# Substitutions in a nanobody against a DUF1971 domain-containing protein

Our target is a bacterial DUF1971 domain-containing protein: MTQDLVGCSLPDGLIATGSSPVFERGTLPAALQQEHSLAEGFWAVLHVLAGSVRFEDLQTGEIRRISAPGRQVICPLAPHRLIADGQFRCRIDFFKSPISEPG

Our starting binder is a nanobody, numbered sequentially along its chain: EVQLVESGGRLVRTGGSLRLSCAASGLTSRFSVLSWFRQAPGKEREVVADIVIRLGIYWHADFVKGRFTISRDNAKNTVYLQMNSLKPEDTAVYYCARRTFLGGGVYDHWGQGTQVTVSS

Predicted starting complex, target first:
Amino acid sequence: MTQDLVGCSLPDGLIATGSSPVFERGTLPAALQQEHSLAEGFWAVLHVLAGSVRFEDLQTGEIRRISAPGRQVICPLAPHRLIADGQFRCRIDFFKSPISEPG
Amino acid sequence: EVQLVESGGRLVRTGGSLRLSCAASGLTSRFSVLSWFRQAPGKEREVVADIVIRLGIYWHADFVKGRFTISRDNAKNTVYLQMNSLKPEDTAVYYCARRTFLGGGVYDHWGQGTQVTVSS
């Protein structure tokens, strides 16, 4: 298990809802580099496949460098962003709980 | 083709709450982003909140954080904006707009808008 956000871990029994393309520094969407969150009932796992990317937990202000091969679990309602200041390849896998709340 | 229809705008008092809806149809990409914008009289249009409807990724502008919440219907392509603790400066026409998450940020569809008026 990779290092989790405060109070955040990947539960059993989630439904996989898809994966992003592999992103590199030039193709990482700007929205992921701004503060954002996952809605209640949604989870993601960042996989760093090559190089490194920094992950900022905006609840605590902590910044972690995730180096390949590495992963970071992203929990619902946890504000965060990615900081892309080097070469990397990464992919994000998305999940939802089987019983998701509206919104 | 993509169609966006806003509803729910009305007159409310300062401190009140209001929920806007954006009914979306024709979304073919799981990376579609629905955004709420607002435009107050004499001001430029500004983004309020975004959501990637199929993936649940969302953002809020700093000036509404803690007061407004974007959300989605689990079973539909419908997005809501729950607006609490309303202030007169929140008075604006609110628009729903669409872009793709992986695109260059270009909005290619806009709703007609719904008026929100917050009285003192």

Every structure and binding outcome here comes from computational prediction, and none from an experiment.

1. Under Phe101Leu, in the binder's CDR3, the interface is predicted to become much stronger. The phenylalanine rests against target Pro29 and Leu32, whereas the leucine keeps only Pro29. Over in CDR1, binder Phe31 gains a contact with target Ser20. One reading is that a smaller side chain, still hydrophobic, lets the neighbouring loops settle more comfortably onto the target. We carry Leu101 forward in the running best.

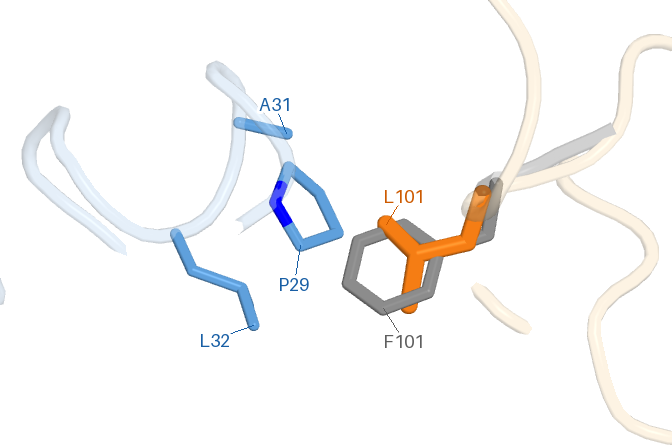
Phe101Leu is shown with the old side chain in gray, the new one in orange, and target Pro29, Ala31 and Leu32 in blue. Here and below, any dashes link polar atoms that lie close in one sampled model; the text follows the consensus of the predictions, so the two can differ.

2. The Ser32Asp variant, altered in CDR1, is predicted to bind more strongly than the running best. Neither the serine nor the aspartate makes a lasting contact with the target, so the contacts do not explain the gain. The added negative charge might influence the shape of the loop, but that is conjecture. Asp32 joins Leu101 in the running best.

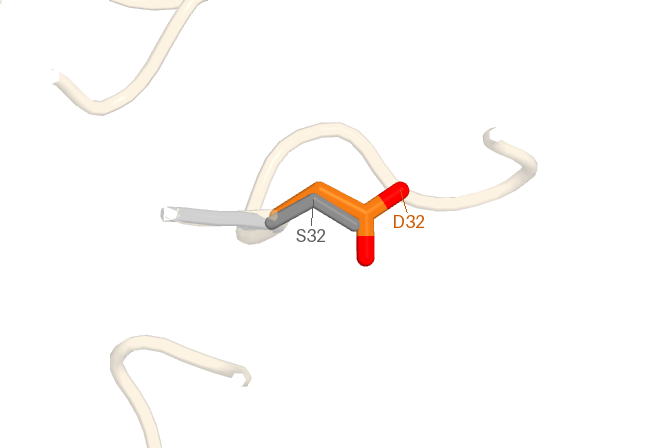
Ser32Asp is shown on the binder, with no target residue near enough to be drawn.

3. Bearing Gly56Phe in CDR2, the binder is expected to hold the target far less strongly. The glycine forms a main-chain hydrogen bond with the backbone of target Ala39, and with phenylalanine there the binder cannot be placed reliably. Glycine allows close approaches and backbone angles that other residues find difficult, and either property could matter here. We keep the glycine.

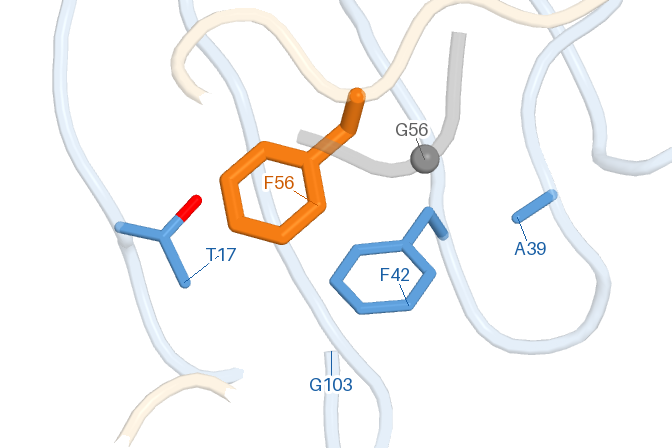
Gly56Phe appears with target Thr17, Ala39, Phe42 and Gly103.

4. With Tyr58Ser, also in CDR2, binding is expected to fall far below that of the running best. The tyrosine pairs its backbone with that of target Ser37 and lies along Ser37, Leu38 and Ala39. The serine variant yields no trustworthy arrangement of the complex. A likely explanation is that such a short, polar side chain offers too little nonpolar surface to cover this stretch of the target. Serine is set aside.

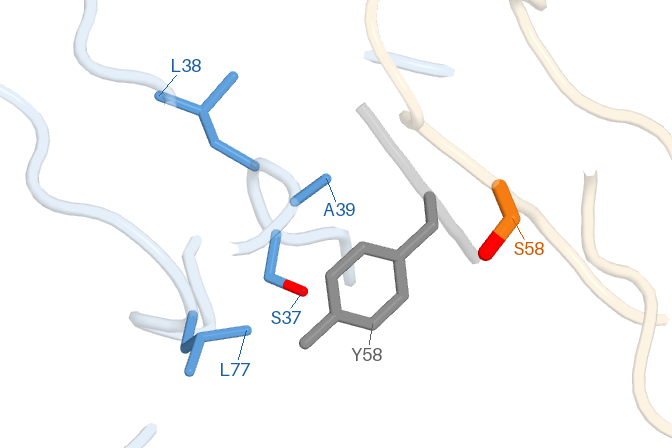
Tyr58Ser is drawn beside target Ser37, Leu38, Ala39 and Leu77.

5. Under Leu55Ile, in CDR2, the modelled interface becomes weaker. Both side chains touch Phe94, on a strand of the target, but in the variant the binder's nearby Ile57 loses its own contact with that ring. Isoleucine has the same atoms as leucine and branches closer to the backbone. That difference in shape may be enough to disturb how the two binder residues share Phe94. Leu55 stays.

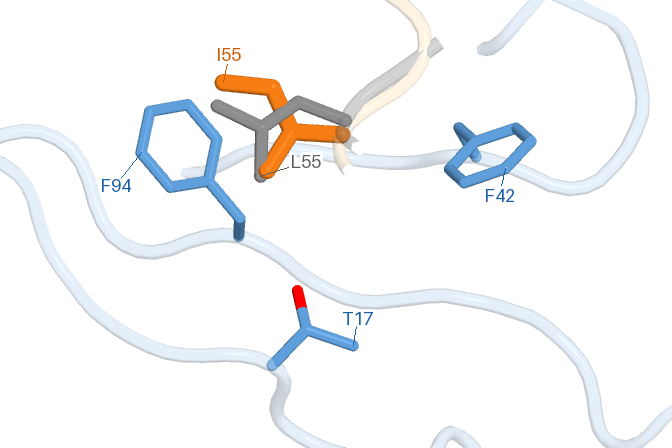
Leu55Ile is seen with target Thr17, Phe42 and Phe94.

6. The Phe31Met variant, in CDR1, is computed to bind less strongly. In the running best, the phenylalanine sits against target Ser20, while the methionine only grazes target Ser19, Ser20 and Pro21. Both side chains are hydrophobic, but a broad, rigid ring plausibly makes steadier contact with this surface than a thin, flexible chain can. We retain Phe31.

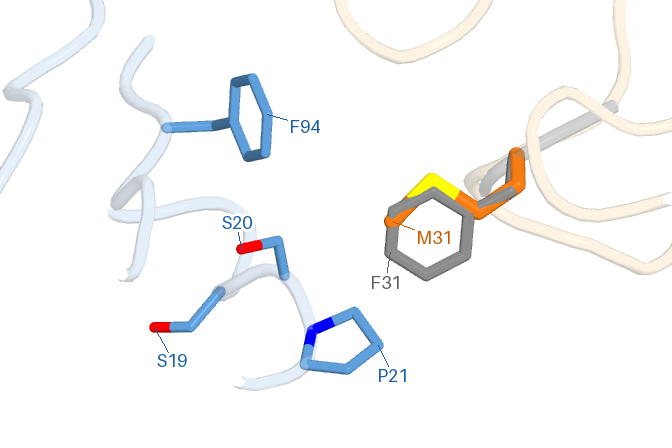
Phe31Met is shown near target Ser19, Ser20, Pro21 and Phe94.

7. Carrying Leu55Asn, the binder has a much lower predicted affinity. The leucine gives CDR2 a hydrophobic contact with target Phe94, and with asparagine no dependable binding position emerges. Asparagine is roughly similar to leucine in outline, but its amide is costly to bury without hydrogen-bond partners. Taken with the isoleucine result, this suggests that both shape and nonpolar character count. The running best is unchanged.

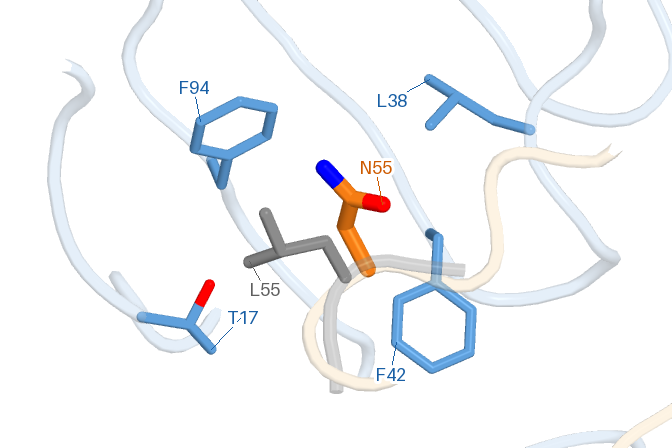
Leu55Asn is laid onto the earlier design's pose, with target Thr17, Leu38, Phe42 and Phe94.

8. Once Ile57Ser is introduced into CDR2, binding is expected to decrease sharply relative to the running best. The isoleucine contacts His36 and Phe94, both on target strands. The serine variant's placement is too uncertain for us to read new contacts from it. Serine presumably lacks the hydrophobic bulk needed to reach both rings, and we do not take it forward.

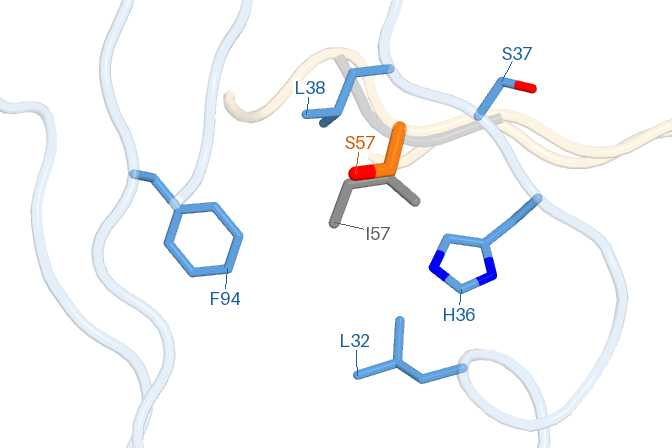
Ile57Ser is superimposed on the earlier design's pose, among target Leu32, His36, Ser37, Leu38 and Phe94.

9. Under Gly56Ile, the interface is predicted to become far weaker. Where glycine brings the CDR2 backbone up to target Ala39, isoleucine leaves us without a well-defined complex. Its branched side chain adds bulk right beside the main chain and restricts the angles available, which probably suits this close approach no better than phenylalanine does. Gly56 remains.

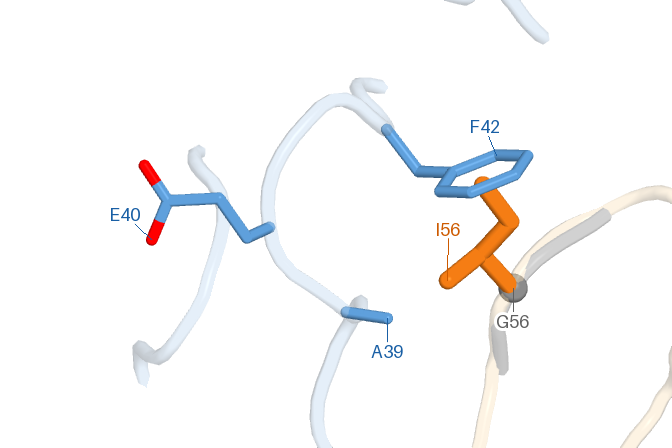
Gly56Ile is placed on the earlier design's pose, beside target Ala39, Glu40 and Phe42.

10. The Gly56Asn variant is predicted to bind much less strongly. Its position on the target is unresolved, so we cannot tell whether the backbone hydrogen bond to target Ala39 survives. Asparagine is often the best stand-in for glycine in turns with unusual backbone angles. Its poor showing hints that simply having a side chain here is a problem, and the running best keeps glycine.

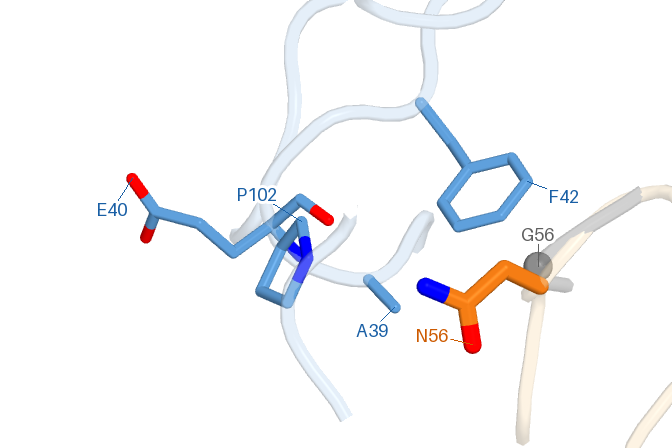
Gly56Asn is overlaid on the earlier design's pose, with target Ala39, Glu40, Phe42 and Pro102.

11. Bearing Ile57Thr, the binder is modelled as binding far more weakly. The isoleucine's contacts with target His36 and Phe94 give way to a complex with no reliable geometry. Threonine preserves the branching of isoleucine, but it is shorter and carries a hydroxyl. Since serine also fares badly, we can infer that this position needs nonpolar bulk and that branching alone is insufficient. We stay with Ile57.

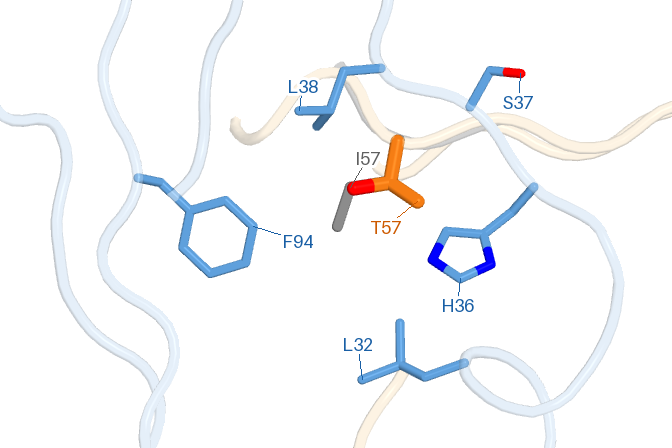
Ile57Thr appears among target Leu32, His36, Ser37, Leu38 and Phe94.

12. With Leu102Trp, in CDR3, binding is expected to decrease relative to the running best. The leucine lies against target Pro21 and Phe23. Tryptophan keeps these and also reaches target Ser20, Pro29 and Phe94. Meanwhile, binder Leu55 picks up target Thr17, and binder Phe31 loses target Ser20. The large indole may be crowding Phe31 out, so touching more of the target need not mean a better fit. Leu102 is retained.

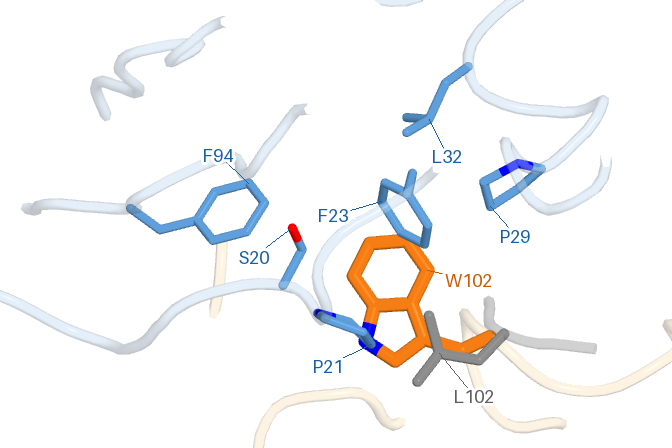
Leu102Trp is drawn with target Ser20, Pro21, Phe23, Pro29, Leu32 and Phe94.

13. Under Tyr58Thr, the computed interface becomes weaker. Threonine preserves the backbone pairing with target Ser37 and the contact with Ala39, and it adds hydrogen bonding to Ser37, including to its backbone. However, the tyrosine's packing against target Ser37 and Leu38 is gone, and binder Arg30 loses its hydrogen bond to the backbone of target Thr17. New hydrogen bonds must compete with water, and here they seem not to repay what is lost. Threonine is not kept.

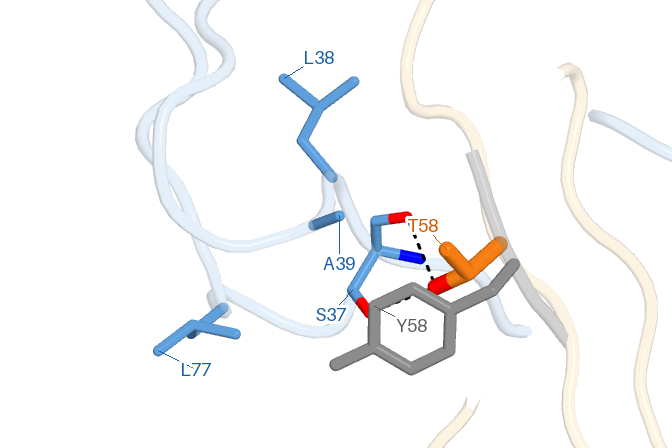
Tyr58Thr is shown alongside target Ser37, Leu38, Ala39 and Leu77.

14. The Gly56His variant is predicted to bind far less strongly. Here the backbone hydrogen bond to target Ala39 persists, and the histidine ring meets target Phe42. At the same time, Arg72 in the binder's framework loses its contact with Phe42. This suggests that a side chain at position 56 competes for space the interface already uses, and that preserving the hydrogen bond is not enough. We again keep glycine.

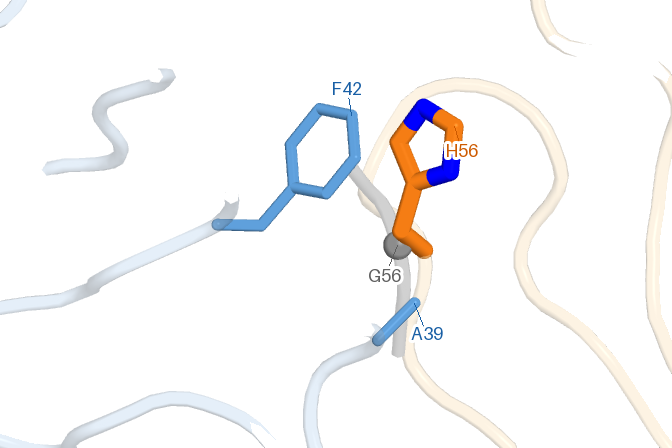
Gly56His is seen next to target Ala39 and Phe42.

15. Carrying Tyr58Met, the binder is expected to bind the target more strongly. Methionine maintains the backbone pairing with target Ser37 and rests on Ala39, while giving up the tyrosine's packing against target Ser37 and Leu38. The contacts alone do not account for the gain. Comparison with serine and threonine suggests that a longer, largely nonpolar side chain suits this site, with no need for a ring. Met58 joins Asp32 and Leu101 in the running best.

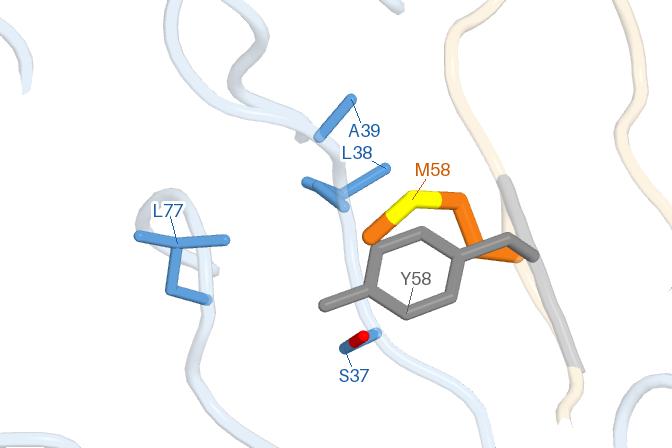
Tyr58Met appears beside target Ser37, Leu38, Ala39 and Leu77.

16. When Gly56Ile is tried with Met58 now in place, binding is expected to drop far below that of the running best. Glycine still makes its backbone hydrogen bond to target Ala39 in this background, and the isoleucine variant again has no convincing placement. The preference for glycine therefore seems to hold whether binder position 58 is tyrosine or methionine. The substitution is left behind.

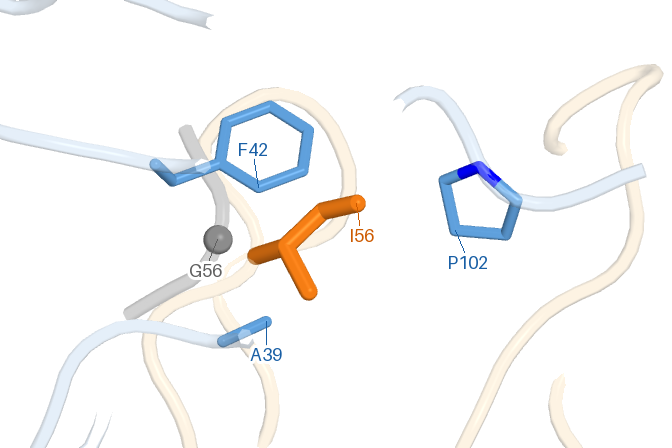
Gly56Ile is drawn with target Ala39, Phe42 and Pro102.

The best design overall is Ser32Asp + Tyr58Met + Phe101Leu. It is predicted to bind far more strongly than the starting nanobody, and its interface is modelled with confidence.

Here is its sequence: EVQLVESGGRLVRTGGSLRLSCAASGLTSRFDVLSWFRQAPGKEREVVADIVIRLGIMWHADFVKGRFTISRDNAKNTVYLQMNSLKPEDTAVYYCARRTLLGGGVYDHWGQGTQVTVSS

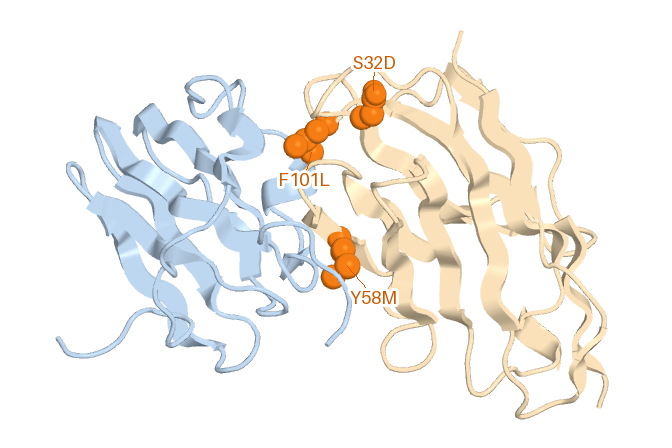
The whole final complex shows the target in pale blue and the binder in pale orange, with the side chains of Ser32Asp + Tyr58Met + Phe101Leu as orange spheres.

So what does this target want from a binder? The predictions favor an interface built around CDR2, with the backbones of binder residues 56 and 58 hydrogen-bonded to those of target Ala39 and Ser37. At position 56 they prefer glycine to every alternative tried. On either side they favor substantial aliphatic side chains, with binder Leu55 on target Phe94 and binder Ile57 against target His36, Leu38 and Phe94. At position 58, methionine ranks first, followed by tyrosine, threonine and serine.

Around that core, the predictions favor leucines at CDR3 positions 101 and 102, facing target Pro29, Pro21 and Phe23. In CDR1 they favor the ring of Phe31 on target Ser20, along with Asp32, whose benefit remains unexplained. The final model also places binder Arg30 at target Thr17 and Gly18, binder Trp59 at target Ala31 and His36, and binder Arg72 at target Phe42, while binder Lys65 forms a salt bridge with target Glu35. Those binder positions are not varied here, so their preferences are untested.

Finally, the predictions argue against adding a side chain at binder position 56, putting small polar residues at 55, 57 or 58, and using bulky aromatics at 101 or 102. Even isoleucine for leucine at 55 carries a predicted cost. On this target, they favor a hydrophobic side chain of suitable size and shape over one that simply touches more residues.